Editing a minibinder against a Thiothrix HPt domain-containing protein

The surface covered by the binder lay on an HPt domain-containing protein from Thiothrix. It consisted of a hydrophobic patch on helices, bordered by polar side chains and a loop.

Target sequence: MSNTPTPTMPLGNKLNPQQLSVFMRKMLPELNRDYATLDTLLQNQQWQAAARQAHKLLSVAKLLGLDAMLPLLLQLEAANPATRTEAFRNTLADTCQQQLEALSTLVIPPPT

Starting binder, 86 residues: MTLKEGFKMFFKILREGTPNKDALAEIAANVFQQITGDKEVTAEDFKSLSNKNLVELLKEFYIFKRDAGEPGLELDEEEEALLKAQ

Co-folded model of the target and the binder:
Amino acid sequence: MSNTPTPTMPLGNKLNPQQLSVFMRKMLPELNRDYATLDTLLQNQQWQAAARQAHKLLSVAKLLGLDAMLPLLLQLEAANPATRTEAFRNTLADTCQQQLEALSTLVIPPPT
Amino acid sequence: MTLKEGFKMFFKILREGTPNKDALAEIAANVFQQITGDKEVTAEDFKSLSNKNLVELLKEFYIFKRDAGEPGLELDEEEEALLKAQ
């Protein structure tokens, strides 16, 4: 049984369920793409570019209530040397995957 | 209405200090349409929110688009103060 935190989705207090679903269908692919960019930047040791990318992701994470992502993104935004390890990248990948999966269970994707 | 135009109108309303639900709801709908690409959402969908919640929603959307790199969303000193108010 997982004790993984669920996104809080603070927009749910301001958007009705239809609006929230529309918003999330736009945002999930962008979040995946932005994370992939961040991961690539970290693998290529582009620390300042990764900090800027983390700043972009931090705004989305706050908007969607991805609380498990916030401390990781804050360290990246600050270019903290602790973020320069493979262990950090693995933690980031696991956390991002868990948060995206949790978001997907809260929003029904459109039929293909 | 572009995102730049919508946010300029939003900060104009904040600067004037006289909240207008209809104007805020129209801006919120247009900004939402621009972010999502969905044209079915209208100002009527946002009128159930309080003026405070509309302002907070629009501030959240503004910060999101600015931090995502949307061009033309630079604020002057007064607008920065309005963004941080409340």

Target residues V22, F23, M27, V60 and L63 formed the patch, with target K14, L15 and Q19 along one edge and target H55 and S59 along another. The binder met this surface mainly through its second and fourth helices. All structures and binding outcomes here were computed, and none was measured. Each round edited the incumbent, the best design so far. Residues not marked as the target's belong to the binder.

1. The edits were T to M at position 36, N to Q at 53 and F to Y at 64. T36 had rested on target V22 and F23, N53 had grazed target K14, and F64 had covered target M27, V60 and L63. Predicted binding went down sharply, and no reliable complex emerged. Crowding or a buried hydroxyl may have been responsible, but the edits could not be separated.

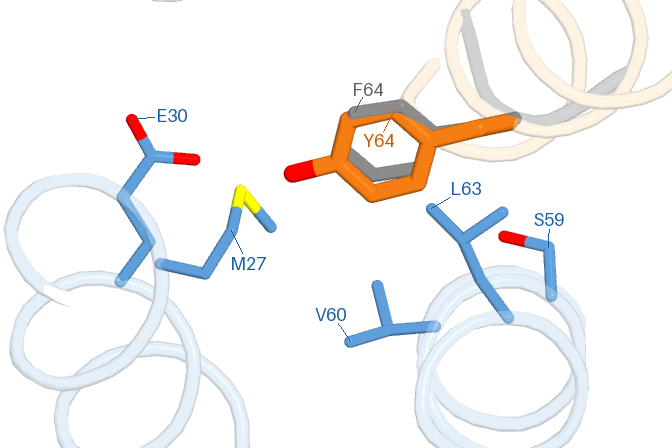
F to Y at position 64, overlaid on the earlier pose, with the old side chain gray, the new one orange and target M27, E30, S59, V60 and L63 blue. Only one of the repeated predictions is pictured each time, with dashes for its possible hydrogen bonds; the text goes by what most predictions agree on, which may be fewer bonds.

2. This round combined E to F at position 26, E to D at 60 and F to L at 64. E26 had made no lasting contact, while on helix 4 E60 had formed a salt bridge with target K14 and F64 had sat on the patch. The variant likely ranked above the incumbent in predicted binding, and replaced it. D60 kept the bridge and reached target L63, L64 added target F23 to the old contacts, and F26 stayed uninvolved. The smaller side chains may have fitted more closely.

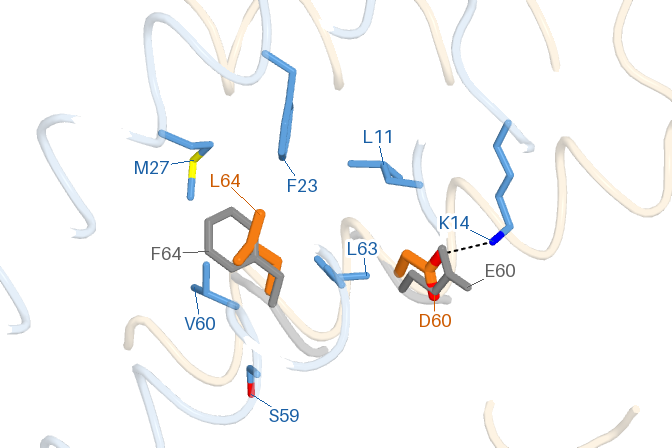
F to L at position 64 and E to D at 60, with target K14, F23, M27, V60 and L63.

3. Next came Q to A at position 34, D to E at 38, F to W at 46 and L to A at 64. Q34 had lacked a steady partner, D38 had touched target V22, F46 target Q19, and L64 the patch. Applied to the incumbent, these edits strongly disfavored modelled binding. The binder's placement became uncertain. Alanine perhaps left a hydrophobic gap, although any edit could have contributed.

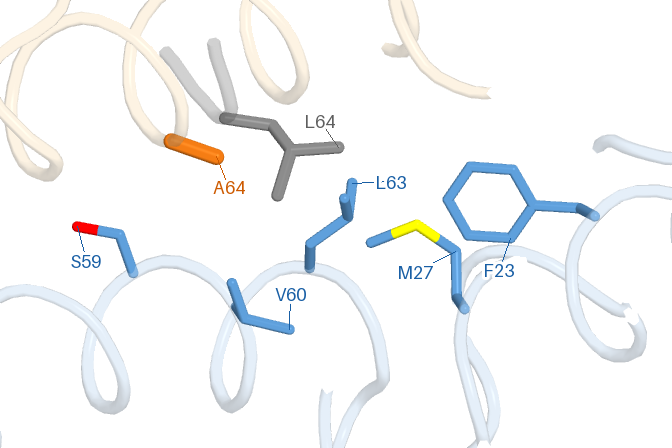
L to A at position 64, with target F23, M27, V60 and L63.

4. The sole edit was L to V at position 49, a loop residue lying against target K14. Predicted binding stayed about level, and the incumbent remained. Valine only brushed that lysine, but N53 now leaned on it and F46 reached target L15, possibly compensating.

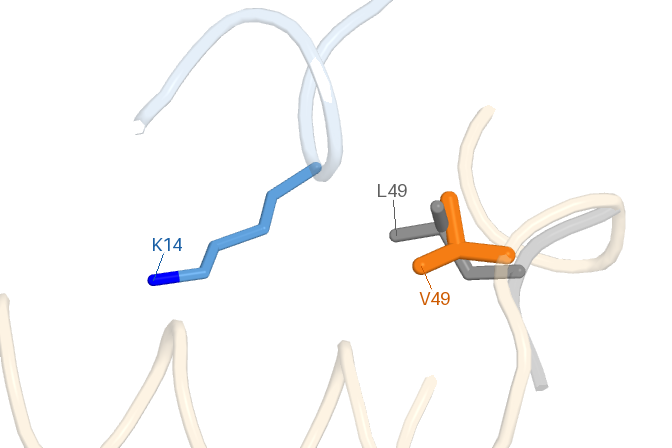
L to V at position 49, with target K14.

5. The edit E to R at position 56 changed a helix 4 residue that had skimmed target K14. The variant likely ranked below the incumbent in computed binding. Arginine made fuller contact with the lysine, but bringing two positive charges together probably cost more than the contact returned.

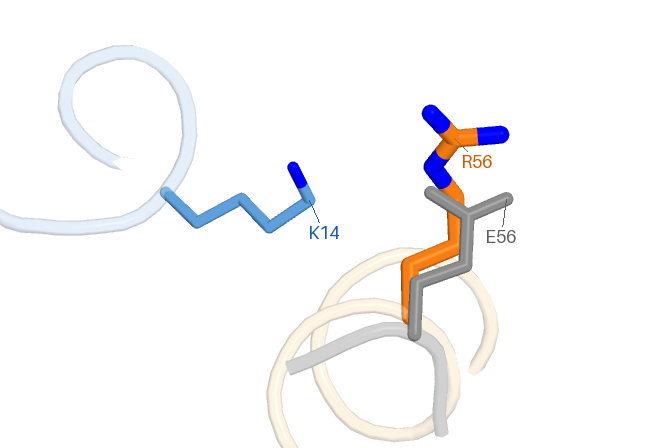
E to R at position 56, with target K14.

6. The edits were I to E at position 35, T to Q at 36, E to Q at 56 and F to L at 61. I35, T36 and F61 had all contacted target F23, with T36 also on target V22, while E56 had grazed target K14. Together they heavily disfavored predicted binding. No dependable pose remained, plausibly because charged and polar groups made poor partners for an aromatic ring.

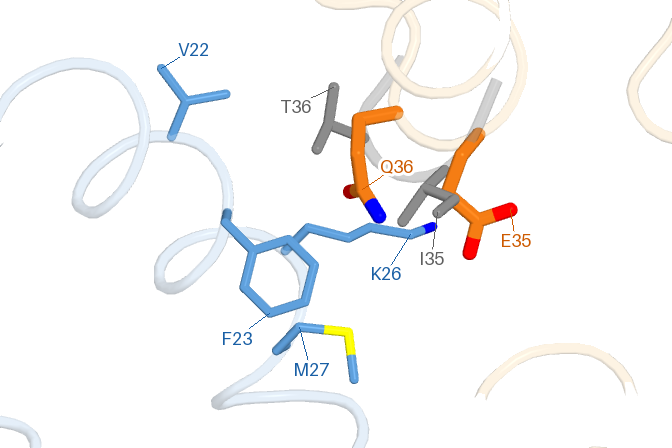
T to Q at position 36 and I to E at 35, overlaid on the earlier pose, with target V22, F23, K26 and M27.

7. This round tried V to N at position 41, a loop site without a steady target contact. Predicted binding went up, and the edit was carried forward. N41 lay against target Q19 and hydrogen-bonded to target Q18 and Q19, although F32 lost touch with target F23. An amide can both donate and accept hydrogen bonds, which probably suited this polar edge.

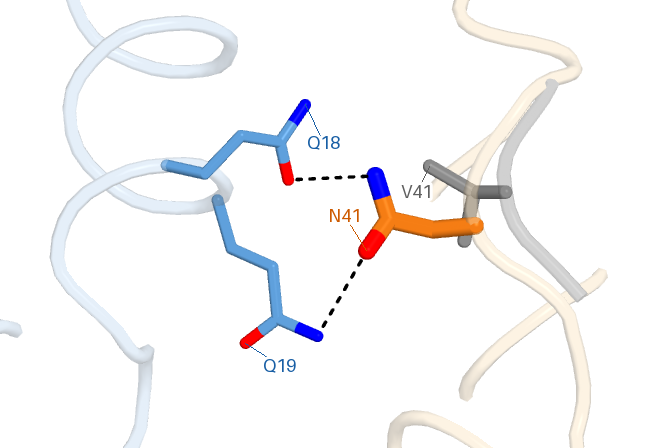
V to N at position 41, with target Q18 and Q19.

8. The edits were F to W at position 32, L to W at 49 and F to V at 61. F32 had nestled against target L15, Q19 and V22, L49 against target K14, and F61 against target F23. The variant was predicted to rank far below the incumbent. It could not be placed reliably. The tryptophans may have crowded the interface while valine left a hollow.

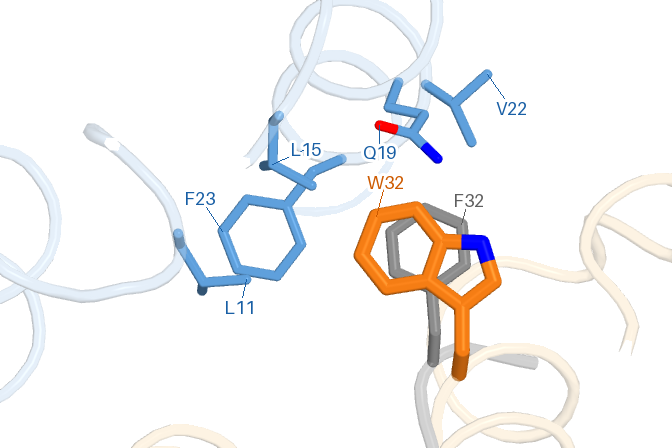
F to W at position 32, with target L15, Q19, V22 and F23.

9. This round joined F to I at position 32, F to M at 61, I to S at 63 and L to Y at 64. Both phenylalanines had contacted the patch, I63 had brushed target S59, and L64 had covered target F23, V60 and L63. The set strongly disfavored computed binding and left no trustworthy complex. It shared Y64 with round 1, suggesting a poor fit for tyrosine, though losing two aromatic rings could have mattered as much.

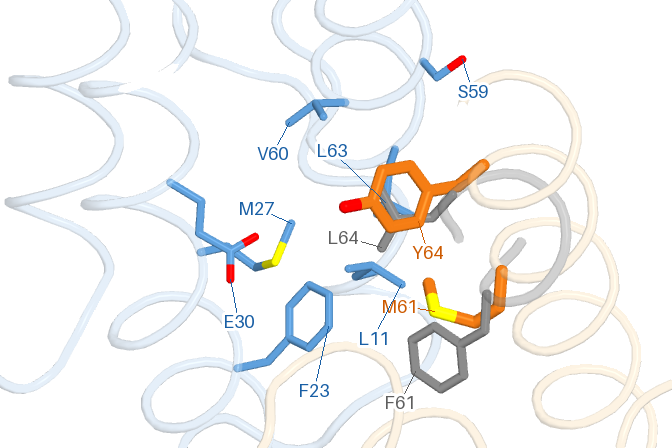
L to Y at position 64 and F to M at 61, with target F23, M27, V60 and L63.

10. The edits were F to W at position 46, N to D at 53 and L to F at 64. F46 on helix 3 had touched target Q19, N53 had grazed target K14, and L64 had rested on the patch. Modelled binding went down. W46 added target L15, D53 stayed marginal, and F64 exchanged target F23 for target M27. N41 also lost its hydrogen bonds to the target, so either altered packing or weaker polar pairing could have been the cause.

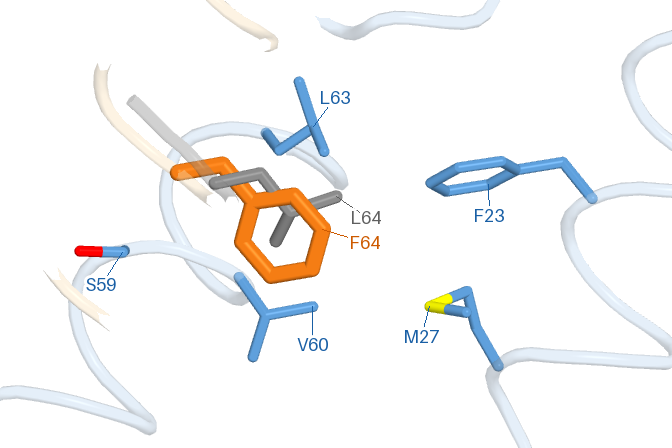
L to F at position 64, with target F23, M27, V60 and L63.

11. Here L to F at position 64 was tried alone, replacing the leucine on target F23, V60 and L63. The variant likely ranked below the incumbent in predicted binding. F64 again reached target M27 instead of target F23, which F32 regained. This isolated a preference for leucine, whose branched shape probably fitted better than a flat ring.

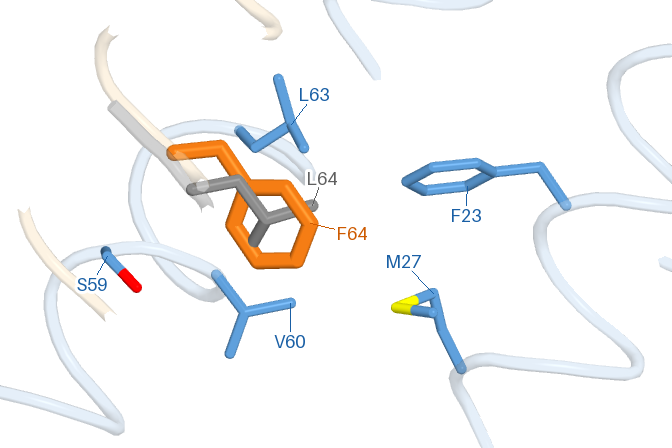
L to F at position 64, with target F23, M27, S59, V60 and L63.

12. Helix 4 received N to R at position 53, E to M at 56, L to F at 57 and D to N at 67. N53 and E56 had skimmed target K14, L57 had lain on target K14 and L15, and D67 had touched target H55 and hydrogen-bonded to target S59. These edits greatly disfavored predicted binding. No convincing pose resulted. A more positive surface facing a lysine-bearing site, or extra bulk at 57, might explain the loss.

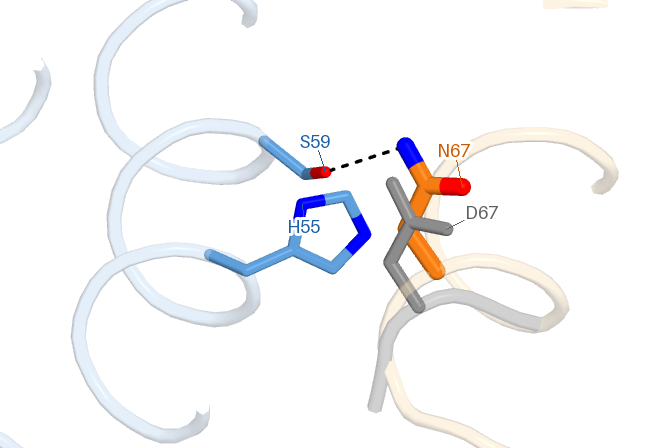
D to N at position 67, with target H55 and S59.

13. The edits were D to Y at position 45, L to Q at 49, L to V at 57 and L to A at 64. D45 had brushed target Q19, L49 and L57 had met the target loop, and L64 the patch. Computed binding dropped steeply. Y45 and Q49 hydrogen-bonded to the backbone of target N16 and K14, respectively, but V57 lost target L15 and A64 scarcely reached target L63. The new bonds apparently could not repay the lost hydrophobic packing.

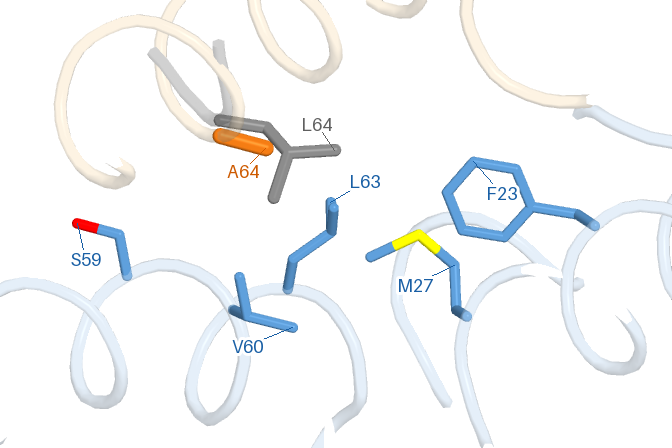
L to A at position 64, with target F23, M27, V60 and L63.

14. Next came D to P at position 45, L to V at 49, E to L at 56 and D to S at 67. D45 had been near target Q19, L49 and E56 beside target K14, and D67 on target H55 and S59. The variant was expected to bind less well than the incumbent. L56 leaned on target K14, and S67 kept the bond to target S59 but lost target H55. N41's hydrogen bonds to the target vanished, perhaps because proline disturbed nearby helix 3.

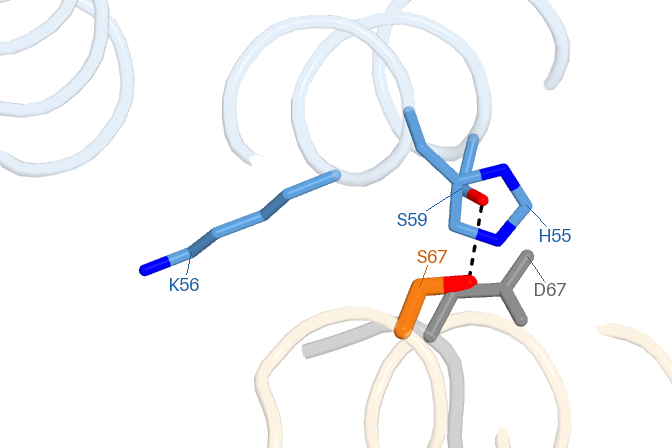
D to S at position 67, with target H55, K56 and S59.

15. The edits were D to Q at position 45, F to H at 46, L to V at 49 and I to K at 63. D45 had grazed target Q19 and F46 had pressed on it, while L49 had met target K14 and I63 had brushed target S59. The combination favored predicted binding and became the incumbent. H46 hydrogen-bonded to target Q19, V49 stayed on target K14, and Q45 and K63 remained peripheral. N53 gained a bond to the backbone of target N13 and F32 regained target F23, though N41 lost its bond to target Q18. Better polar pairing may have helped, but no single edit could be credited.

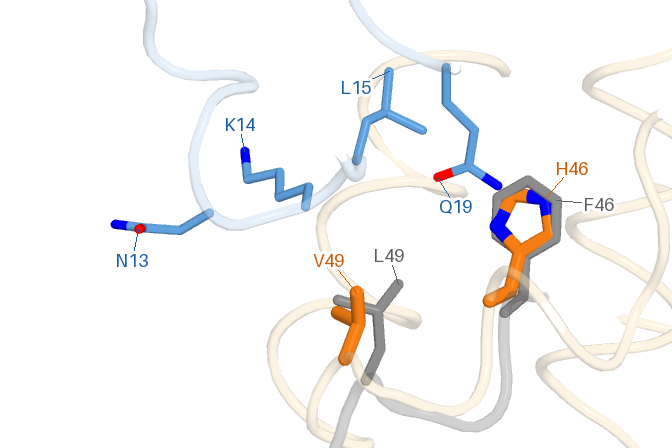
F to H at position 46 and L to V at 49, with target N13, K14, L15 and Q19.

16. This round combined V to R at position 49, L to R at 57 and F to V at 61. V49 had contacted target K14, L57 target K14 and L15, and F61 target F23. Predicted binding fell a long way, leaving no dependable pose. The arginines probably repelled the lysine, and valine may have been too short to reach the target's ring.

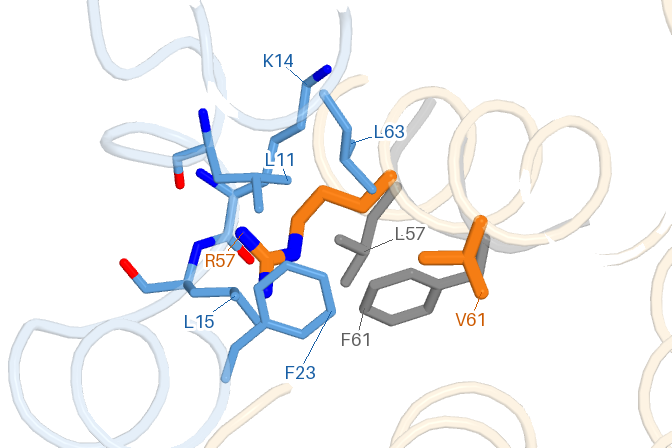
L to R at position 57 and F to V at 61, overlaid on the earlier pose, with target K14, L15, F23 and L63.

The best design carried the edits from rounds 2, 7 and 15, and was predicted to bind far better than the start, with a confidently modelled interface.

Final sequence: MTLKEGFKMFFKILREGTPNKDALAFIAANVFQQITGDKENTAEQHKSVSNKNLVELLKDFYKLKRDAGEPGLELDEEEEALLKAQ

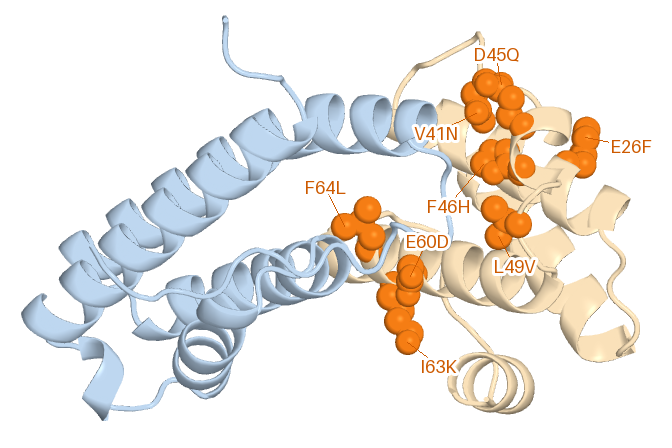
The final complex, with the target pale blue, the binder pale orange and side chains that differ from the start as orange spheres.

The predictions favored a largely hydrophobic center: F32, I35, T36, F61 and L64 around target F23, with L57 on target K14 and L15. Leucine outranked phenylalanine directly at 64, whereas support for the others came from contacts and combined edits. At the rim, they favored hydrogen-bonding side chains at 41 and possibly 46 facing target Q19, and accepted leucine or valine at 49. The best design also held N53 bonded to the target loop, acidic D60 paired with target K14, and D67 against target H55 and S59. The predictions disfavored added positive charge beside target K14, along with combinations that put polar groups on the patch, replaced F32 or F61, or placed alanine or tyrosine at 64.